Reading a nanobody interface on FlbT, one swap at a time

The target is the flagellar biosynthesis repressor FlbT from unclassified Devosia, and the sequence may be one domain of it: MTLRITLKPREQIYIGSARVSVDSESQTRINIDGELPVVREKDYLAADKAITTARKLYLVLQRAYLNNDFDSLSDEYFRLVGMMISTQPAAHTYITAINGKLAEQKLYAALREARTLVQFDEGLVSSGEEAPQWEGF
The binder is a nanobody of 118 residues, and the starting design reads: QVQLVETGGGLVQAGGSLRLSCATSGFGRRVLMMGWYRQAPGKERELVASIIVGIFPNYADSVKGRFTISRDNAKNTISLEMNSLKPDDTAVYYCNIQSYGRGGGDNWGQGTQVTVSS

In silico complex, binder last:
């Protein structure tokens, strides 16, 4: 399977444990063949920006996806889920969606659901409404 | 091998009660969530009640105050106590466990029919 990505000048992407940057003043298009996890710059959450519980949940899932290893992070995941729902019960719907993708072994899809949880927690989407277009962390 | 077997369904008059039980076996995997879903003829399967590990149970609005989900870890069972039943509660009820890890996934029982007559 080939993933085609158009990168803005100086944009970074994350492939597994590697950070790849475009060393060009112009837009660059790349093809990625393989099954390695990929995260675009706007979808990458740096640890020092994971200050809310929802963002910490995203960070855990980002690490699980990039390392293809949810099992090692699962205790932290469940702890954060408990915290998230005790403070924001409406998050239950978003957590249910994340868990559905985890059960299917679809770590990227789980990470995308966690992005929606962050948007909800940050007031960018109301319960029962479609999430707006994502603009990055 | 993971198996889920529902019992306790049947025919009941409106206003009556039923208790559904789900015997679980073979899950040695990390559990993400457990719950009860239902599907009425011509409708999509819908969540009735769920327990995400470590937090309070969650219920569909249509059953709040009438249904109670519980888990007995010693007996490996998940139960749904249904009170004040209405004809609209008529459906096939499914037990569900979602788990992660090798051999994990979304696991469903075969379902048990609940019919509430008026």
């Amino acid at each position: 399977m080939t993933l085609r990505i158009t990168l803005k000048p100086r944009e970074q992407i994350y492939i597994g444990s590697a950070r790849v940057s475009v060393d060009s003043e112009s837009q660059t298009r790349i093809n990625i063949d393989g099954e390695l996890p990929v995260v675009r710059e706007k979808d990458y959450l740096a640890a020092d920006k994971a200050i809310t519980t929802a963002r910490k949940l995203y960070l855990v899932l980002q690490r699980a996806y990039l390392n293809n290893d949810f099992d090692s992070l699962s205790d932290e995941y469940f702890r954060l889920v408990g915290m998230m729902i005790s403070t924001q019960p409406a998050a239950h719907t978003y957590i249910t969606a994340i868990n559905g993708k985890l059960a299917e072994q679809k770590l990227y899809a789980a990470l995308r659901e966690a992005r929606t949880l962050v948007q909800f927690d940050e007031g960018l989407v109301s319960s029962g409404e479609e999430a707006p277009q994502w603009e990055g962390f | 091998q993971v198996q889920l077997v529902e019992t306790g369904g049947g025919l009941v008059q409106a206003g009556g009660s039923l208790r559904l039980s789900c015997a679980t076996s073979g899950f040695g995997r990390r559990v993400l969530m457990m719950g009860w879903y239902r599907q009425a003829p011509g409708k999509e399967r819908e969540l009735v009640a769920s327990i995400i590990v470590g937090i309070f149970p969650n219920y569909a609005d249509s059953v709040k105050g009438r249904f109670t989900i519980s888990r007995d870890n010693a007996k490996n069972t998940i139960s749904l106590e249904m009170n004040s039943l209405k004809p609209d509660d008529t459906a096939v009820y499914y037990c569900n466990i979602q788990s992660y890890g090798r051999g994990g996934g979304d696991n469903w029982g075969q379902g048990t029919q609940v019919t509430v007559s008026s």

Everything below, poses and binding outcomes alike, comes out of a structure prediction model, and nothing has been measured at the bench. Binder residues are numbered straight along the chain, not by an antibody scheme.

The site on the target is mostly helical. It mixes greasy residues (Phe70, Phe78, Val81, Ile85, Ile95, Leu102, Ala103) with polar ones (Ser74, Ser86, His92, Thr96, Asn99), plus an acid at Asp71 and a loop residue, Gln105. In the starting design, CDR1 sends Leu32 against the target's Phe78, Asn99, Leu102 and Ala103, and Met33 against its Thr96. In CDR2, Ile52 lies on the target's His92 and Ile95, Ile55 on its Gly82 and Ile85, and Ser50 and Asn58 both hydrogen-bond to its His92. In CDR3, Tyr100 covers the target's Phe70, Asp71, Leu102 and Gln105, Gln98 sits on its Ala103, and the backbone of Gly101 hydrogen-bonds to its Gln105. Each candidate below is compared with the best design so far, the parent.

The first candidate carries S99T + Y100N, both in CDR3. Ser99 only grazes the target's Ala103, while Tyr100 is the broad aromatic contact just described. The calculation strongly disfavors the pair, and the parent stays. The model offers no pose it trusts, so there are no new contacts to read. A likely factor is that asparagine is small and polar and cannot replace an aromatic ring over Phe70 and Leu102, though the two swaps are not separated.

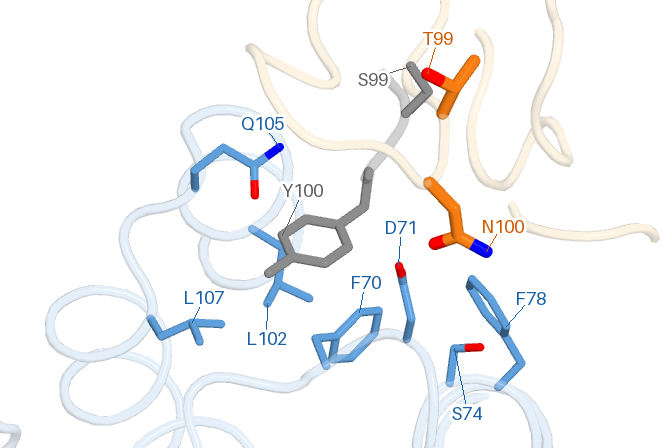
Close-up of Y100N and S99T laid onto the earlier design's pose, with the old side chains gray, the new ones orange and the target's residues, including Phe70, Asp71, Leu102 and Gln105, blue. Only one of the repeated predictions is pictured each time, with dashes for its possible hydrogen bonds; the text follows the consensus of the predictions, so the two can differ.

Next comes I52N + Q98R. Ile52 in CDR2 rests on the target's His92 and Ile95, and Gln98 in CDR3 on its Ala103. This candidate scores below the parent and is dropped. Its pose is uncertain too, which leaves only inference: asparagine puts a polar group where isoleucine had met a greasy neighbor, and arginine brings a bulky charge up to a small alanine. Either could hurt.

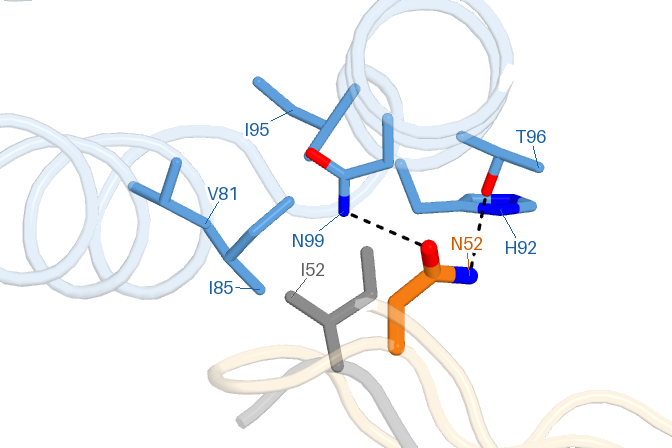
Close-up of I52N beside the target's Ile85, His92, Ile95 and Thr96.

The third candidate is I52L + I55F, which keeps CDR2 hydrophobic but changes its shape. Ile52 has the contacts given above, and Ile55 packs against the target's Gly82 and Ile85. In silico it underperforms the parent by a wide margin, and the parent is kept. With no reliable pose, the best guess is about fit: both new side chains are greasy, so size and shape are likelier culprits than polarity.

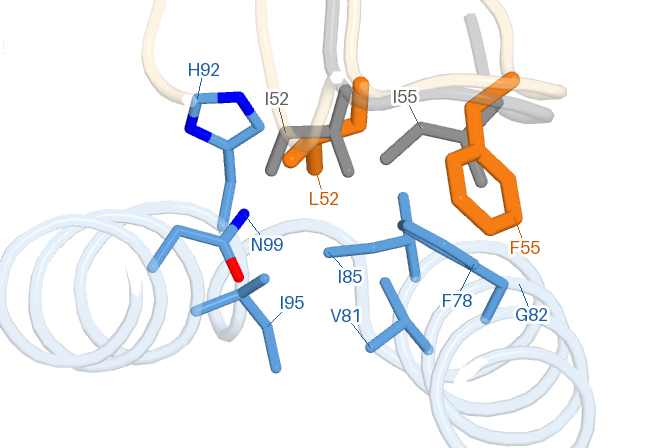
Close-up of I52L and I55F beside the target's Gly82, Ile85, His92 and Ile95.

M33I + Y100V follows. Met33 in CDR1 touches the target's Thr96, and Tyr100 spans its Phe70, Asp71, Leu102 and Gln105. The pair is predicted to be severely damaging, so it goes no further. Again the model settles on no dependable interface. Valine is hydrophobic but has no ring and much less surface than tyrosine, which may matter here; what M33I adds to the loss is unknown.

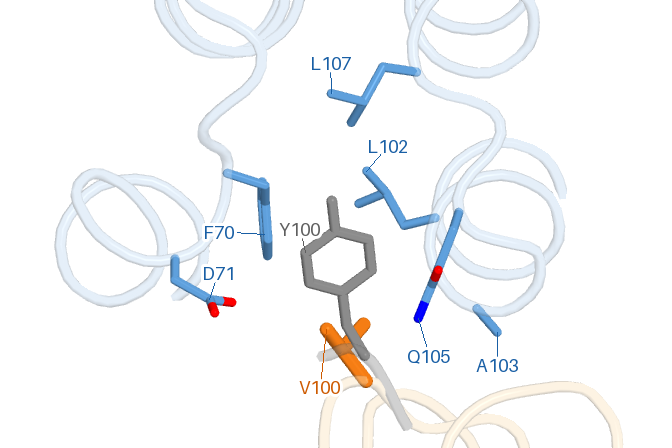
Close-up of Y100V beside the target's Phe70, Asp71, Leu102 and Gln105.

Now F56Y + Y100F. Phe56 in CDR2 has no steady contact with the target, and Tyr100 has the contacts already listed. This candidate outperforms the parent in silico and becomes the new parent. Tyr56 still makes no steady contact, while Phe100 now lies on the target's Phe70, Asp71, Ser74 and Phe78, giving up Leu102 and Gln105. Losing the hydroxyl may suit the greasy surface of Phe70 and Phe78, but the two swaps came together, so the credit is shared.

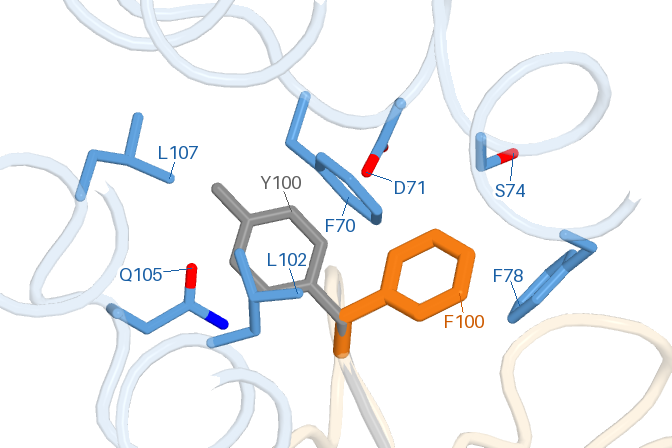
Close-up of Y100F beside the target's Phe70, Asp71, Ser74 and Phe78.

On that parent, the next candidate tries M33T + G105L. Met33 now packs on the target's Thr96 and Asn99, and Gly105, late in CDR3, just brushes its Ala103. The calculation disfavors this heavily, and the parent stands. There is no trustworthy pose. Threonine is shorter than methionine and would be expected to give up contact, while leucine adds bulk where glycine had none; the data cannot say which matters more.

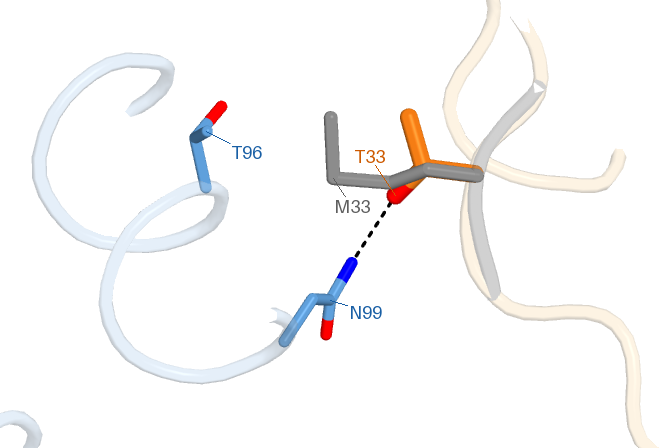
Close-up of M33T beside the target's Thr96 and Asn99.

S50A + F100Y comes next. Ser50 in CDR2 by now only skims the target's His92, and Phe100 covers its Phe70, Asp71, Ser74 and Phe78. The candidate scores far below the parent and is set aside. Ala50 has no steady contact. Tyr100 keeps Phe70 and Asp71 and gains a modelled hydrogen bond to Ser74, but no longer packs on Phe78. One polar bond may not repay the lost greasy contact, though S50A could share the blame.

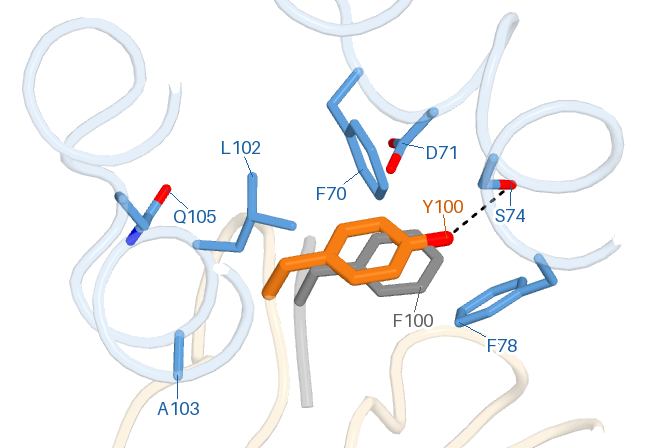
Close-up of F100Y beside the target's Phe70, Asp71, Ser74 and Phe78.

The following candidate is I52L + Y56W. Ile52 still packs on the target's His92 and Ile95, and Tyr56 touches nothing steadily. The pair is expected to hurt, and the parent is retained. Yet Leu52 keeps both of its contacts, and Trp56 gains the target's Ile85 and Ser86. Elsewhere, Met33 loses Asn99 and Gln98 loses Ala103. Perhaps the large indole shifts the binder enough to cost contacts in the other loops.

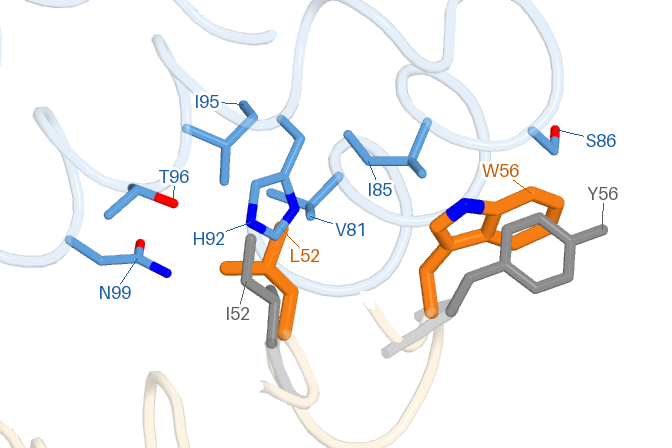
Close-up of I52L and Y56W beside the target's Ile85, Ser86, His92 and Ile95.

In CDR1, R29G + L32E is tried. Arg29 hardly reaches the target's Phe78, whereas Leu32 packs on its Phe78, Asn99, Leu102 and Ala103. The prediction is a large loss, and the swaps are not kept. No pose holds up well enough to describe. A negative charge in place of leucine, facing Phe78 and Leu102, is a plausible cause.

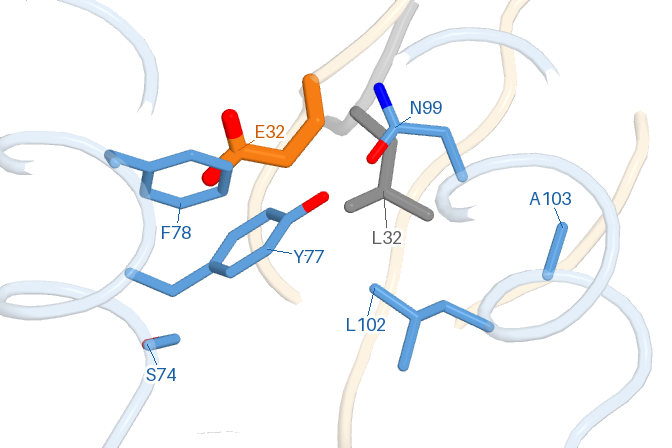
Close-up of L32E laid onto the earlier design's pose, beside the target's Phe78, Asn99, Leu102 and Ala103.

V53N is a single swap in CDR2, at a valine with no steady contact to the target. It is predicted to be advantageous and becomes the parent. Asn53 hydrogen-bonds through its side chain to the backbone of the target's Phe78 and packs on Phe78 and Val81. Leu32 also picks up Tyr77, while Met33 lets go of Asn99. Valine's side chain cannot hydrogen-bond and asparagine's can, which fits the gain.

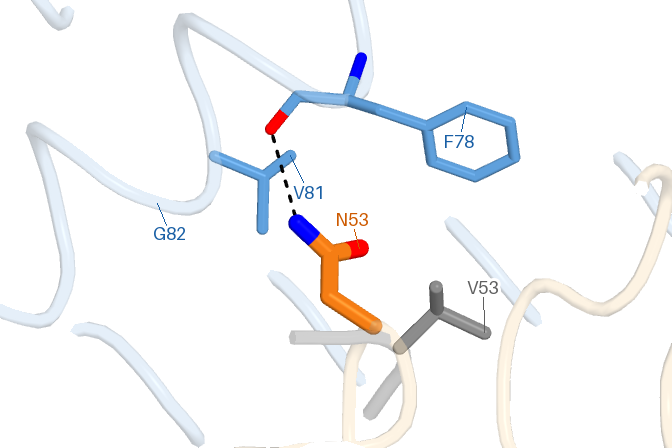
Close-up of V53N beside the target's Phe78, Val81 and Gly82.

Then R29G + N58L. Arg29 barely meets the target's Phe78, and Asn58 in CDR2 packs on its His92. The pair is predicted to be tolerated, level with the parent, and is not carried forward. Gly29 touches nothing steadily, and Leu58 still packs on His92. Phe100 trades Ser74 and Phe78 for Leu102 and Gln105, Leu32 loses Tyr77, and Arg30 gains a hydrogen bond to Ser74. These gains and losses may roughly cancel.

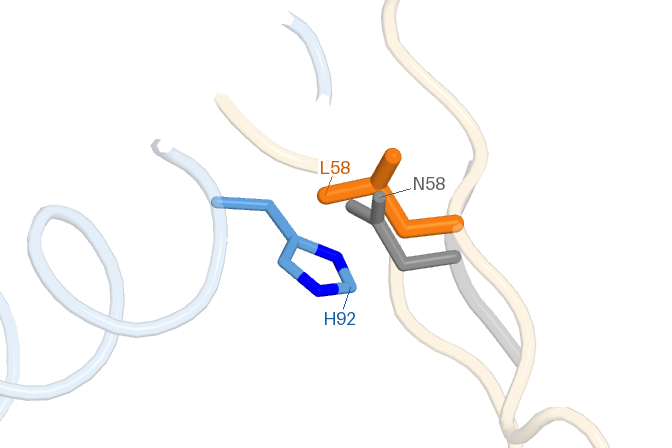
Close-up of N58L beside the target's His92.

R29K + S99T makes two conservative changes, at residues that only graze the target's Phe78 and Ala103 respectively. It scores above the parent and replaces it. Lys29 and Thr99 touch the target as lightly as before. The visible change is at Tyr56, whose side chain now hydrogen-bonds to the backbone of the target's Gly82 and packs on Ser86, and whose own backbone hydrogen-bonds to His92. Asn53 keeps its hydrogen bond but loses its packing, and Leu32 loses Tyr77. The contacts don't show how the two swaps would bring this about.

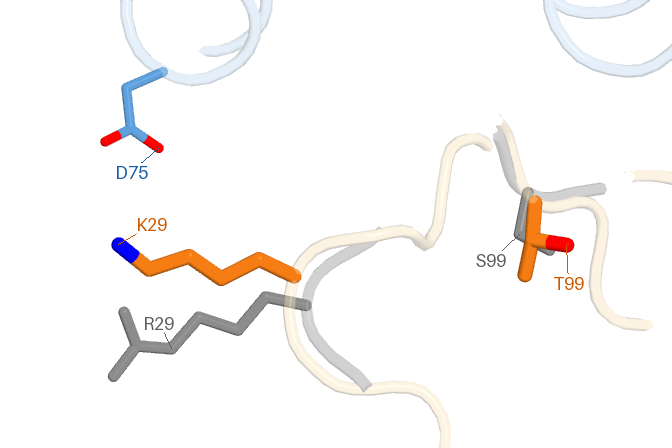
Close-up of R29K and S99T, with the target's Asp75 drawn.

M33Q is tested alone, at a methionine resting on the target's Thr96. The calculation sees no real difference, so the parent stays as it was. Gln33 still packs on Thr96 and adds modelled hydrogen bonds to Thr96 and Asn99. Glutamine is about as long as methionine but polar, so the new bonds may simply offset what is lost in greasy character.

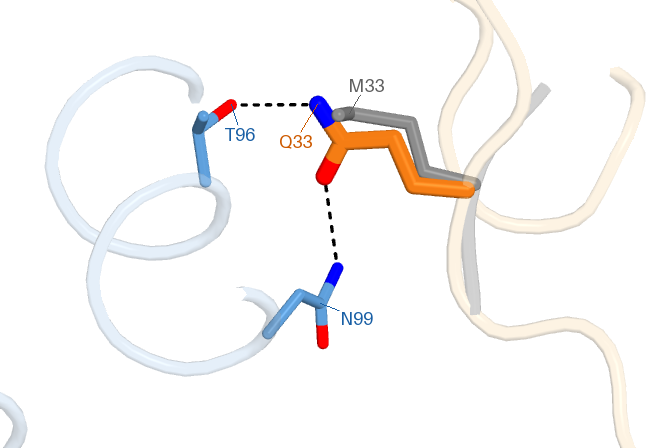
Close-up of M33Q beside the target's Thr96 and Asn99.

Y56R, also alone, replaces the tyrosine that now bonds to the target's Gly82 and His92 and packs on its Gly82, Ile85 and Ser86. It is predicted to be highly damaging and is rejected. Arg56 merely grazes Pro89. Ile55 gains Val81 and Gly82, but Ile52 loses Ile85, and Asn53 loses its hydrogen bond to Phe78's backbone. Losing an aromatic ring at a contact-rich spot is a reasonable explanation.

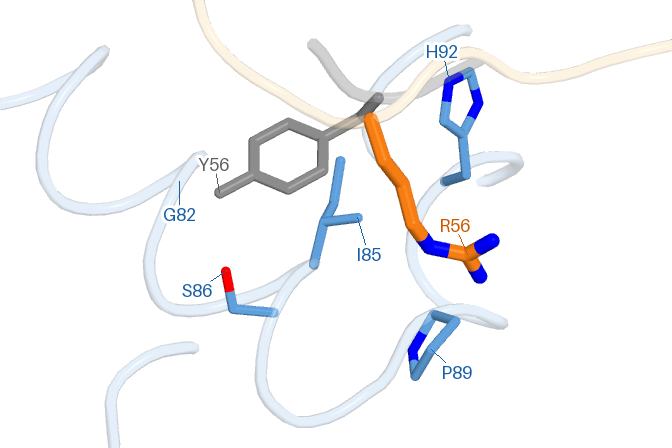
Close-up of Y56R beside the target's Gly82, Ile85, Ser86, Pro89 and His92.

K29Q + L32I returns to CDR1. Lys29 scarcely touches the target's Phe78; Leu32 packs on Phe78, Asn99, Leu102 and Ala103, and its backbone hydrogen-bonds to Asn99. The candidate falls far below the parent and is discarded. Ile32 keeps all four packing contacts but not the backbone bond, and Phe100 loses Ser74 and Phe78. Arg30 gains a salt bridge to Asp75. Isoleucine's different branching may disturb the loop, but the contacts hardly account for so large a drop.

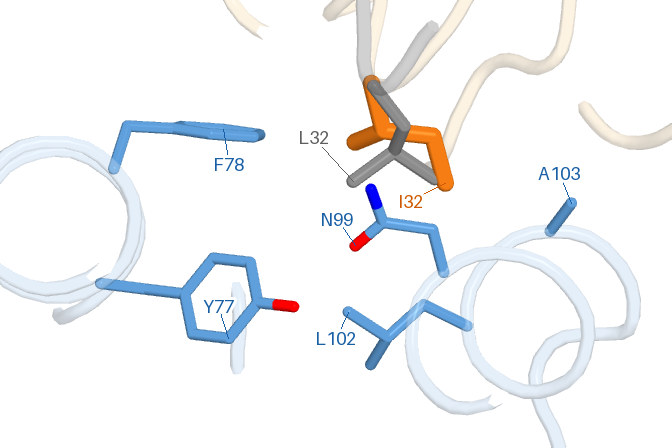
Close-up of L32I beside the target's Phe78, Asn99, Leu102 and Ala103.

R30G + P57G puts glycine into two loops. Arg30 lightly touches the target's Asp71, and Pro57 its His92. The pair is disfavored by the calculation, and the parent is unchanged. Gly30 now grazes Phe78, and Gly57 still grazes His92. So little changes in the contacts that they don't explain the result; added loop flexibility is one possibility.

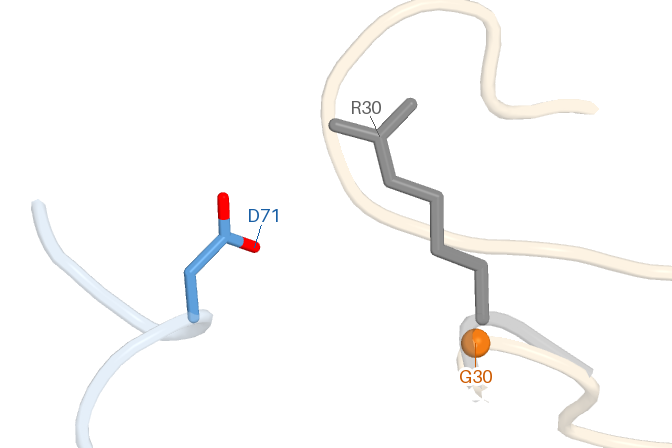
Close-up of R30G beside the target's Asp71.

The best design overall is therefore the parent carrying R29K + V53N + F56Y + S99T + Y100F, which is predicted to bind far better than the starting design: QVQLVETGGGLVQAGGSLRLSCATSGFGKRVLMMGWYRQAPGKERELVASIINGIYPNYADSVKGRFTISRDNAKNTISLEMNSLKPDDTAVYYCNIQTFGRGGGDNWGQGTQVTVSS

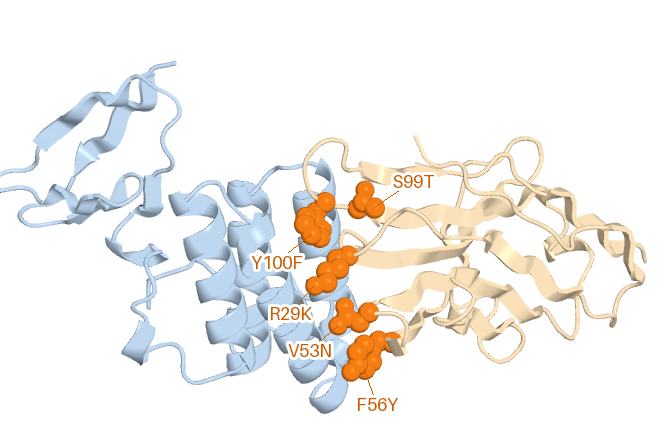
The whole final complex, with the target pale blue, the binder pale orange and the side chains that differ from the start as orange spheres.

What does this target want from a binder? The predictions favor a greasy, aromatic core edged with a few well-placed polar groups. At position 100 they favor phenylalanine against the target's Phe70 and Phe78; tyrosine, asparagine and valine all sit in weaker designs, though always alongside another swap. Position 32 looks best as leucine, since glutamate and isoleucine both appear in pairs with large losses. Position 52 seems to want isoleucine: leucine lost in two pairs and asparagine in one. Ile55 is worth keeping, on thinner evidence.

The clearest lessons come from single swaps. Asparagine at 53 is favored for its bond to Phe78's backbone. Tyrosine at 56 is strongly favored over arginine, and tryptophan there also fell short, though in a pair. Position 33 accepts methionine or glutamine about equally, while isoleucine and threonine appear only in losing pairs. Position 58 seems to tolerate asparagine or leucine over His92. Gly101 and Gly105 contribute through their backbones in the final model, so side chains there are a risk. The predictions advise against putting charge at 32 or 56, shrinking the ring at 100, or loosening 30 and 57 together with glycine.